The starting design was a nanobody (VHH) modelled against the bacterial acid stress protein IbaG. It sat with CDR2 across the target's strands and CDR3 against a helix.

Target sequence: MSIGTAEIERLITEAIPGAEVNADTDDGHHYTAVVVAEAFRGKSRVQQHQMVNAALKQVLDSGELHALALKTNAPE

Starting nanobody: QVQLQESGGGLVQPGGSLRLSCAASGDTVSNYNGGWYRQSPGKQRELVATIFSSGVTKHVYSVKGRFTISRENAKNAWYLQMNSLKPEDTGVYYCHAKETGGPSSWGQGTQVTVSS

Predicted complex (target, then binder):
């Protein structure tokens, strides 16, 4: 089952206003997402990843997305 | 739709440097997130670095400290400076662009070969 990079980017951007997202996959199953958002400022990496996972909860719960590696930052 | 053309690849000895360029046409890139990916022989294409429209960059661990992505919006381009090259950096390097929520655009690739 493949969700697609555009939908991952849309879901994150809708849930975290102002987030900059670049999602990628070579096989439609294993995804990487780079996410930069002001909302991450002052938060630990774990907290930042939790915010992204919450944005994707529906597709993670449905199994449409099950392999996602995250790289997160606040802007400088 | 933005169109991308890579240049700057070539053959270099280990420890050497190359600078890759990605020239964009058909649209201005100021609102695009840019990136470089590579495909090594026998492997899947992988992310190397991303530069967002904001100018914020991210590099994967295997290249951190050796490669630097940058952009020049006035020239409709972004770049990958590759220093301290290793044989394992050998591969075809692809330029990537997309707006958030939009479709991806890819270049045709430029070969980088690092041989001792």
């Amino acid at each position: 089952m493949s969700i697609g990079t555009a939908e991952i980017e849309r879901l994150i951007t809708e849930a975290i206003p102002g987030a900059e997202v670049n999602a990628d996959t070579d096989d439609g199953h294993h995804y990487t997402a780079v996410v930069v958002a002001e909302a991450f400022r002052g938060k630990s990496r774990v907290q930042q990843h939790q915010m992204v996972n919450a944005a994707l909860k529906q597709v993670l719960d449905s199994g449409e997305l099950h392999a996602l590696a995250l790289k997160t930052n606040a802007p400088e | 739709q933005v169109q991308l053309q890579e240049s700057g690849g070539g053959l270099v000895q280990p420890g050497g440097s190359l600078r890759l360029s990605c020239a964009a046409s058909g649209d201005t890139v100021s609102n695009y997130n840019g990136g470089w990916y590579r495909q090594s022989p026998g492997k899947q294409r992988e992310l190397v670095a991303t530069i967002f429209s904001s100018g914020v960059t991210k590099h994967v661990y295997s290249v951190k400290g050796r490669f630097t992505i940058s952009r020049e919006n006035a020239k409709n381009a972004w770049y990958l400076q590759m220093n301290s090259l290793k044989p394992e950096d050998t591969g075809v390097y692809y330029c990537h662009a997309k707006e958030t929520g939009g479709p991806s655009s890819w270049g045709q690739g430029t070969q980088v070969t690092v041989s001792s």

Residues are numbered sequentially along each chain, not by an antibody scheme. In CDR2, F52 lay on target E20, V21, N22, V34 and V36, and S54 hydrogen-bonded to target E20. Binder V56 rested on target V36, and binder K58 on target V34, K71 and N73. CDR3 held target E9 through a salt bridge from K98 and a backbone hydrogen bond from G101, while framework R45 formed a salt bridge with target D26.

All structures and binding outcomes here were computed, not measured. Each mutant was made by editing the current lead, the best nanobody up to that point.

## Mutant 1: N33->K

N33->K in CDR1 ranked far lower than the starting design. The asparagine had only grazed target V21, yet with lysine the nanobody could not be placed reliably. That light contact does not explain so large a loss, though a charge may be poorly tolerated here.

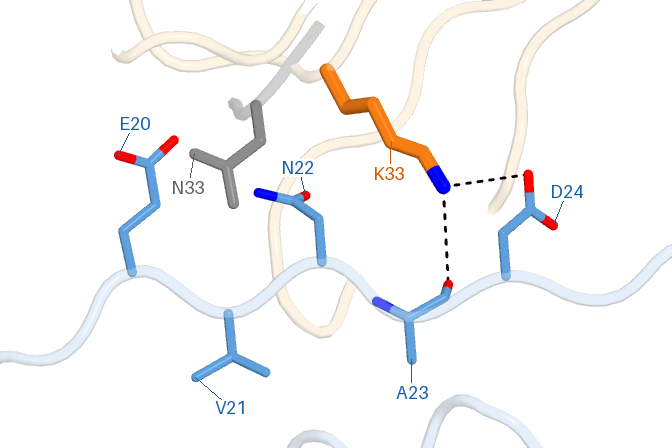
N33->K beside target residues E20 to D24, with the old side chain in gray, the new one in orange and the target's residues in blue. Here and below, any dashes link polar atoms that lie close in one sampled model; the text counts only contacts that most of the models share.

## Mutant 2: F52->Y

Predicted affinity fell sharply with F52->Y in CDR2. Phenylalanine had covered five target residues, three of them valines, and the mutant had no dependable pose. Tyrosine adds only a hydroxyl, which suggests that this patch lacked the room or a polar partner for it.

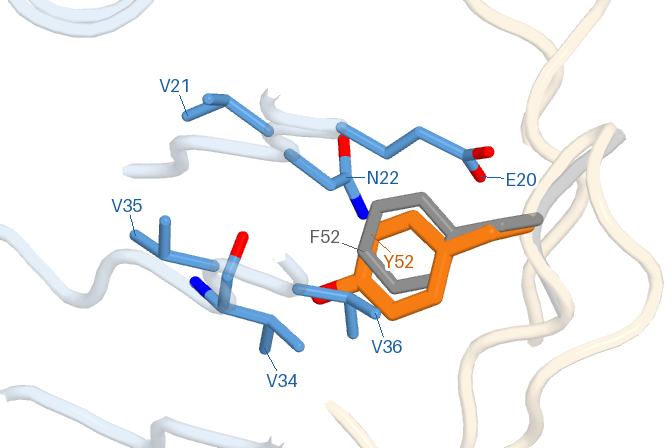
F52->Y laid onto the starting pose, with target E20 to N22 and V34 to V36.

## Mutant 3: N33->M

N33->M was predicted to be neutral, and the starting design remained the lead. Methionine expanded a faint contact with target V21 into packing against E20, V21 and N22, and the pose shifted. Binder S53 took over hydrogen bonding to target E20 from S54, which now touched target P75. Meanwhile, binder R45 lost its salt bridge to target D26, and binder F52 lost target V21. The gains and losses may have cancelled.

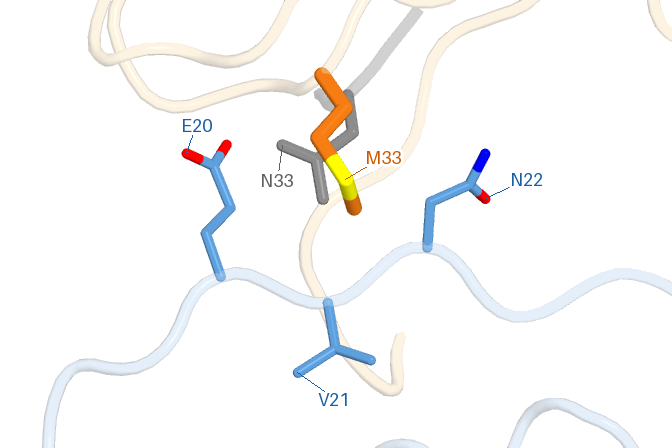
N33->M with target E20, V21 and N22.

## Mutant 4: S54->N

The CDR2 edit S54->N ranked lower than the current lead. Serine had donated a hydrogen bond to target E20, and the mutant's placement was uncertain. Asparagine can also donate, but its longer side chain may not suit the same spacing.

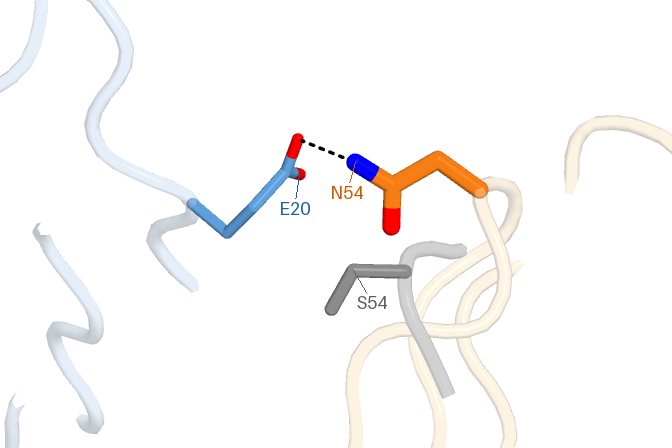
S54->N next to target E20.

## Mutant 5: N33->G

N33->G was predicted to be strongly deleterious. Removing the side chain that brushed target V21 left no trustworthy pose. Since methionine was tolerated and lysine was not, the position may need an uncharged side chain of some bulk, perhaps to support the loop.

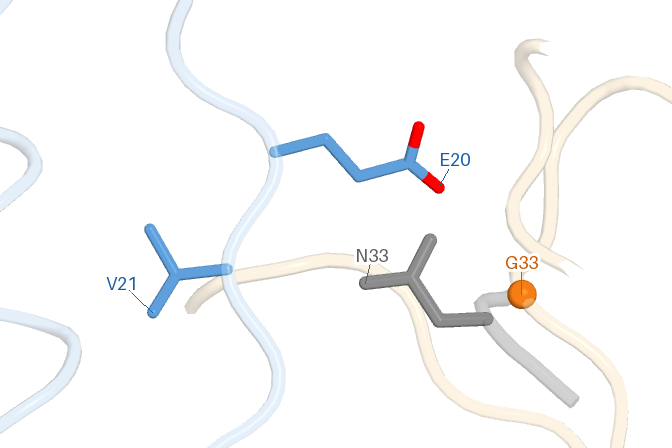
N33->G near target E20 and V21.

## Mutant 6: G101->L

With G101->L in CDR3, predicted affinity fell steeply. Glycine had made a backbone hydrogen bond to target E9, whereas the leucine mutant found no clear binding mode. A hydrophobic side chain may be a poor neighbour for that carboxylate.

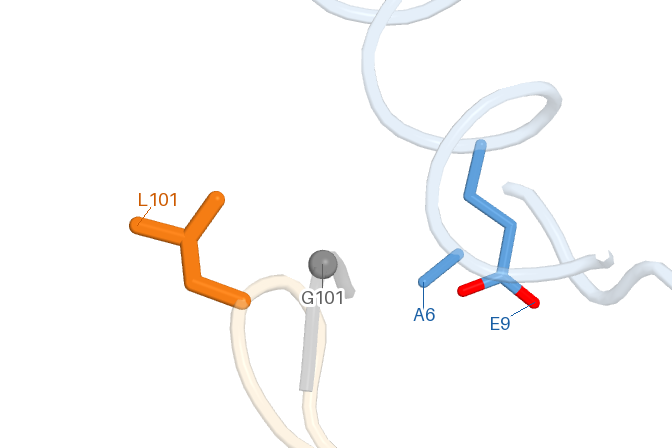
G101->L superimposed on the starting pose, with target A6 and E9.

## Mutant 7: K98->D

K98->D, also in CDR3, ranked far lower. Lysine had formed a salt bridge with target E9, and the new complex could not be modelled with confidence. Losing that pairing probably mattered, and aspartate would also be repelled by the glutamate.

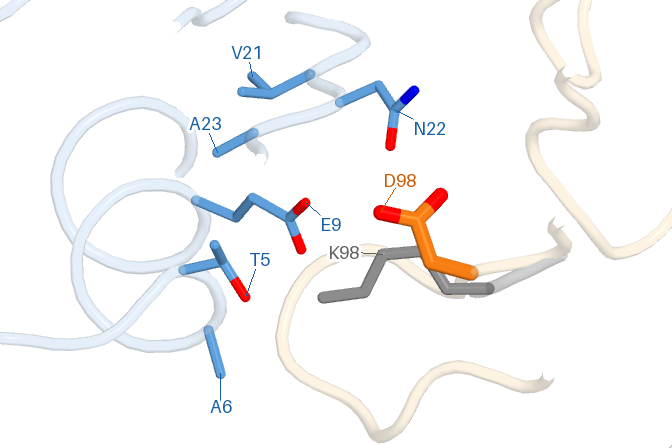
K98->D laid onto the starting pose, with target T5, A6, E9 and V21 to A23.

## Mutant 8: F52->N

A large fall in predicted affinity followed F52->N. The ring's broad contact with the target strands gave way to an unresolved pose. A small polar amide is probably a poor cover for target V21, V34 and V36.

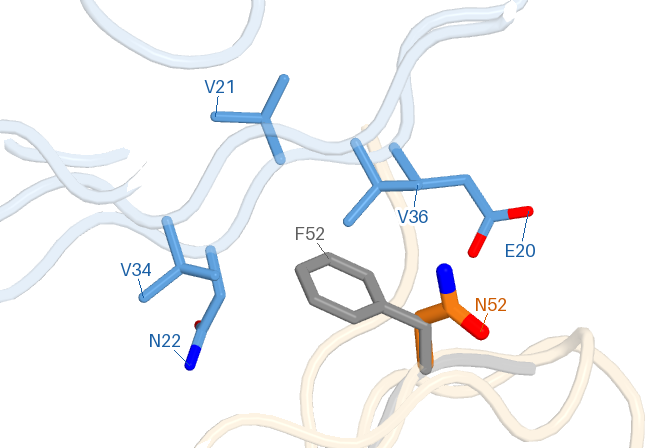
F52->N overlaid on the starting pose, with target E20, V21, N22, V34 and V36.

## Mutant 9: G101->Y

G101->Y ranked far lower than the current lead. No reliable pose remained in which to assess the backbone bond to target E9. Like leucine, tyrosine brings a bulky, largely nonpolar group, which may fit badly beside this helix.

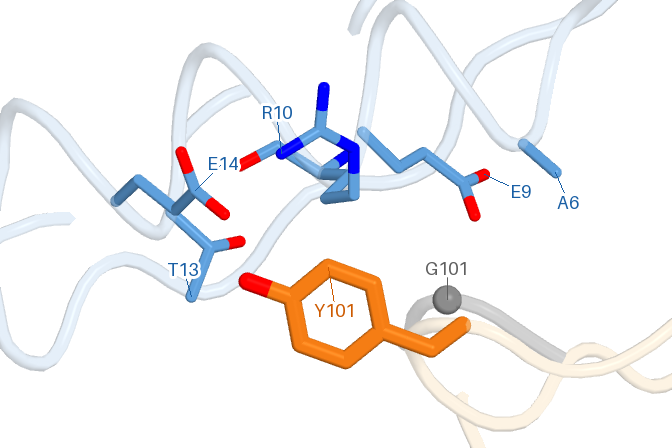
G101->Y laid onto the starting pose, with target A6, E9, R10, T13 and E14.

## Mutant 10: S54->H

S54->H was predicted to be highly deleterious. It removed the hydroxyl that bonded to target E20, and the binding mode became uncertain. Both asparagine and histidine are polar but larger than serine, so size may be the constraint.

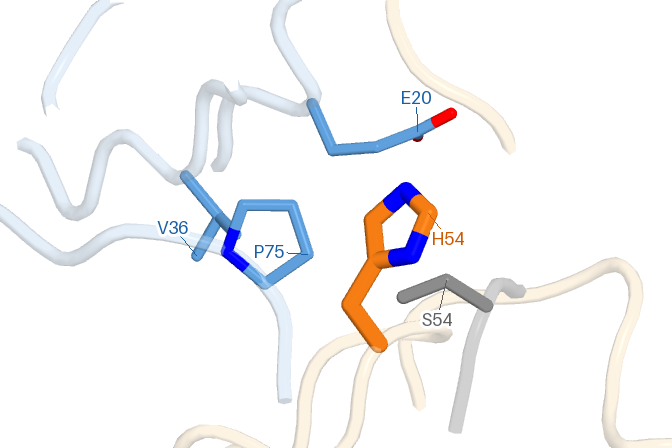
S54->H with target E20, V36 and P75.

## Mutant 11: K98->L

Predicted affinity fell a long way with K98->L. Leucine cannot form the salt bridge to target E9, and no convincing pose emerged. An uncharged replacement thus failed as the acidic one had, suggesting a need for lysine's reach and positive tip.

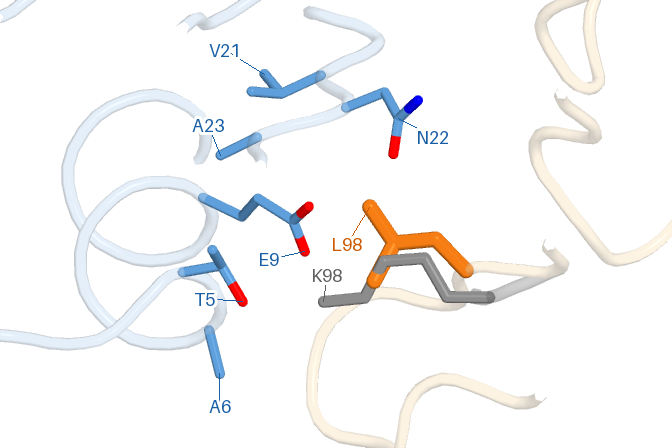
K98->L superimposed on the starting pose, with target T5, A6, E9 and V21 to A23.

## Mutant 12: F52->L

F52->L ranked far lower. Leucine kept the position hydrophobic, but the nanobody no longer settled reliably on the target strands. Together with tyrosine and asparagine, this points to a need for a flat, wholly nonpolar ring.

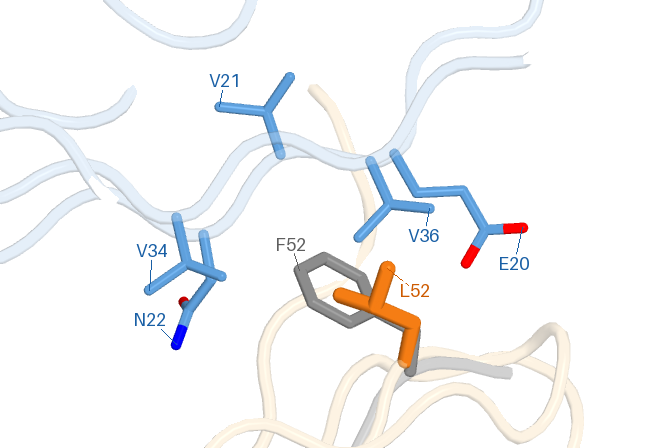
F52->L overlaid on the starting pose, with target E20, V21, N22, V34 and V36.

## Mutant 13: T100->S

T100->S in CDR3 ranked higher than the starting design and became the current lead. Threonine had lightly touched target E9 and V21, while serine kept only the faint contact with E9. Dropping a methyl group may have eased the loop's fit, but the contacts do not explain the gain.

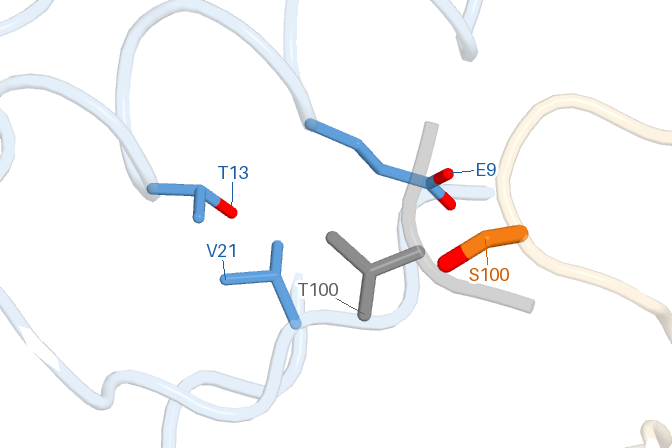
T100->S with target E9, T13 and V21.

## Mutant 14: K58->L

Predicted affinity rose with K58->L in CDR2, and the edit was carried forward alongside T100->S. In the preceding lead, lysine had lain against target V34 and V36 and hydrogen-bonded to N73. Leucine gave up that bond, kept both valines and added packing against target K71 and T72. Elsewhere, binder F52 picked up target V34, and binder N33 lost target N22. A nonpolar side chain probably suited the valines better, and it removed a positive charge near target K71.

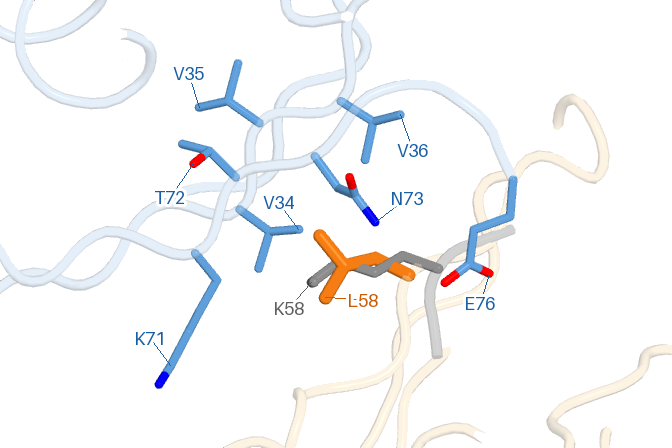
K58->L with target V34 to V36, K71 to N73 and E76.

## Mutant 15: T57->D

T57->D in CDR2 was predicted to be strongly deleterious and was not kept. In the current lead, threonine hydrogen-bonded to target E76, whereas aspartate made no consistent target contact. Binder H59 also lost both its backbone and side-chain bonds to E76. Repulsion between the two carboxylates plausibly displaced this last residue of the target chain.

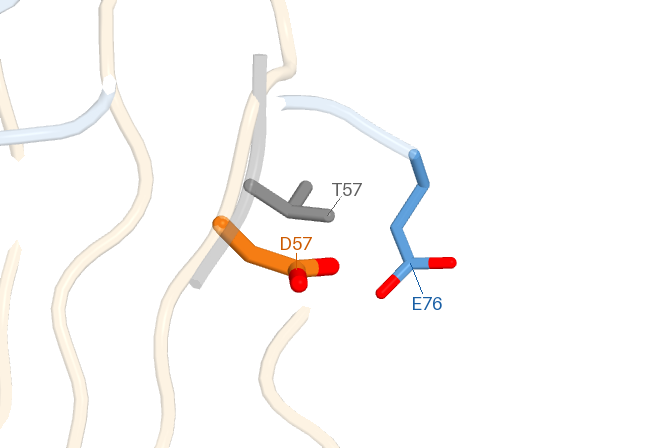
T57->D next to target E76.

## Mutant 16: G101->R

G101->R ranked about level with the current lead and was not carried forward. Arginine preserved the backbone bond to target E9 and leaned on target A6 and R10. Binder K64 gained a salt bridge to target E76, and binder H96 met target D24. Against that, binder F52 lost target V36, and target E76 lost its bonds to binder T57 and the H59 backbone. Glycine was therefore not essential, and a flexible, charged side chain may suit the surroundings of E9 better than leucine or tyrosine did.

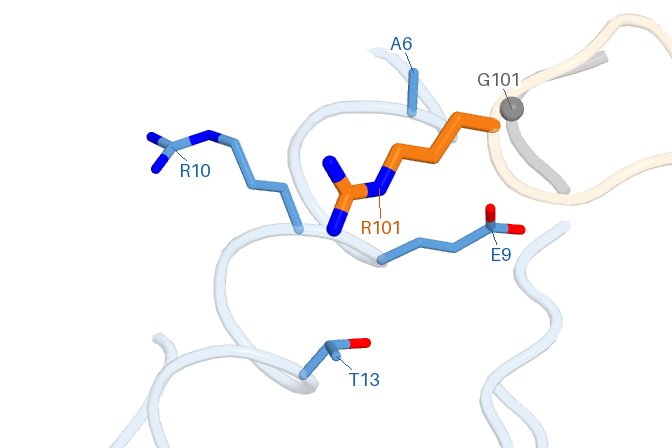
G101->R with target A6, E9, R10 and T13.

## Mutant 17: S104->H

S104->H in CDR3 was predicted to be beneficial and joined the lead. Serine had hydrogen-bonded only to target D24, while histidine bonded to and packed against both D24 and D26. Its longer reach and two ring nitrogens probably let it span the acidic pair. Binder N33 also regained target N22, binder T50 met target V34, and binder K98 hydrogen-bonded to target T5.

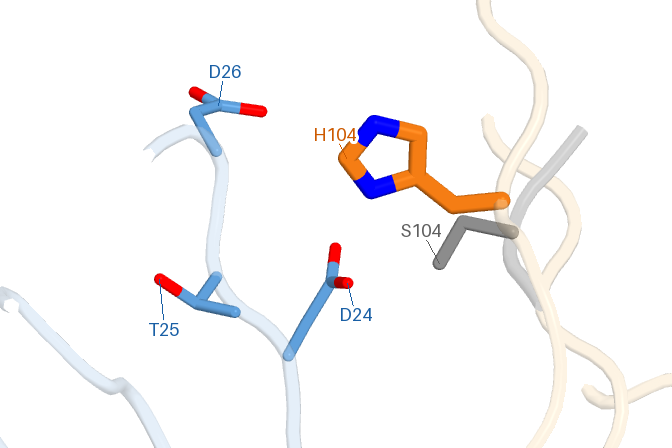
S104->H with target D24, T25 and D26.

## The final design

The best design was T100->S + K58->L + S104->H. It ranked far higher than the start, and its interface was predicted with confidence.

Final sequence: QVQLQESGGGLVQPGGSLRLSCAASGDTVSNYNGGWYRQSPGKQRELVATIFSSGVTLHVYSVKGRFTISRENAKNAWYLQMNSLKPEDTGVYYCHAKESGGPHSWGQGTQVTVSS

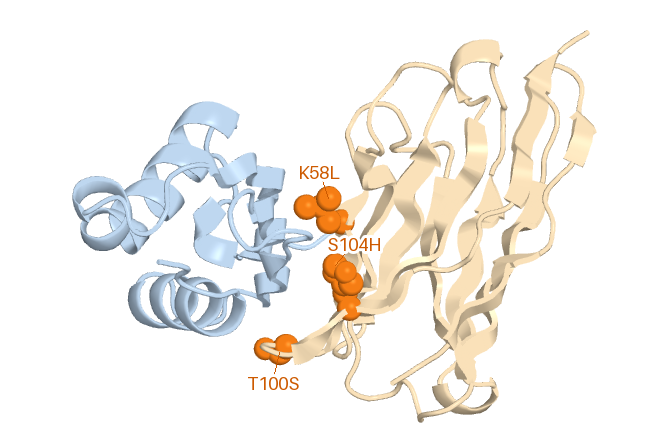
The final complex, with the target in pale blue, the binder in pale orange and the side chains changed from the start as orange spheres.

## What this target wants from a binder

Over target V34 and V36, the predictions favored nonpolar cover from CDR2: phenylalanine at 52 and leucine at 58, supported by T50 and V56. Around that patch they favored hydrogen-bond donors facing the target's acidic residues. In the final model, binder S54 met target E20, binder T57 and H59 met target E76, and binder S100 and the G101 backbone met target E9. Binder H96 and H104 shared target D24, with H104 also reaching D26.

Lysine was favored at binder position 98, although in the final model it engaged target T5, N22, A23 and D24 in place of its original salt bridge. Binder position 33 accepted asparagine, which ended up bonded to target N22, or methionine.

On the binder, the predictions argued against replacing F52 or K98, enlarging S54, placing lysine or glycine at 33, putting leucine or tyrosine at 101, and adding negative charge opposite the target's glutamates. Extra contacts brought no predicted gain in the two mutants where they displaced several existing ones.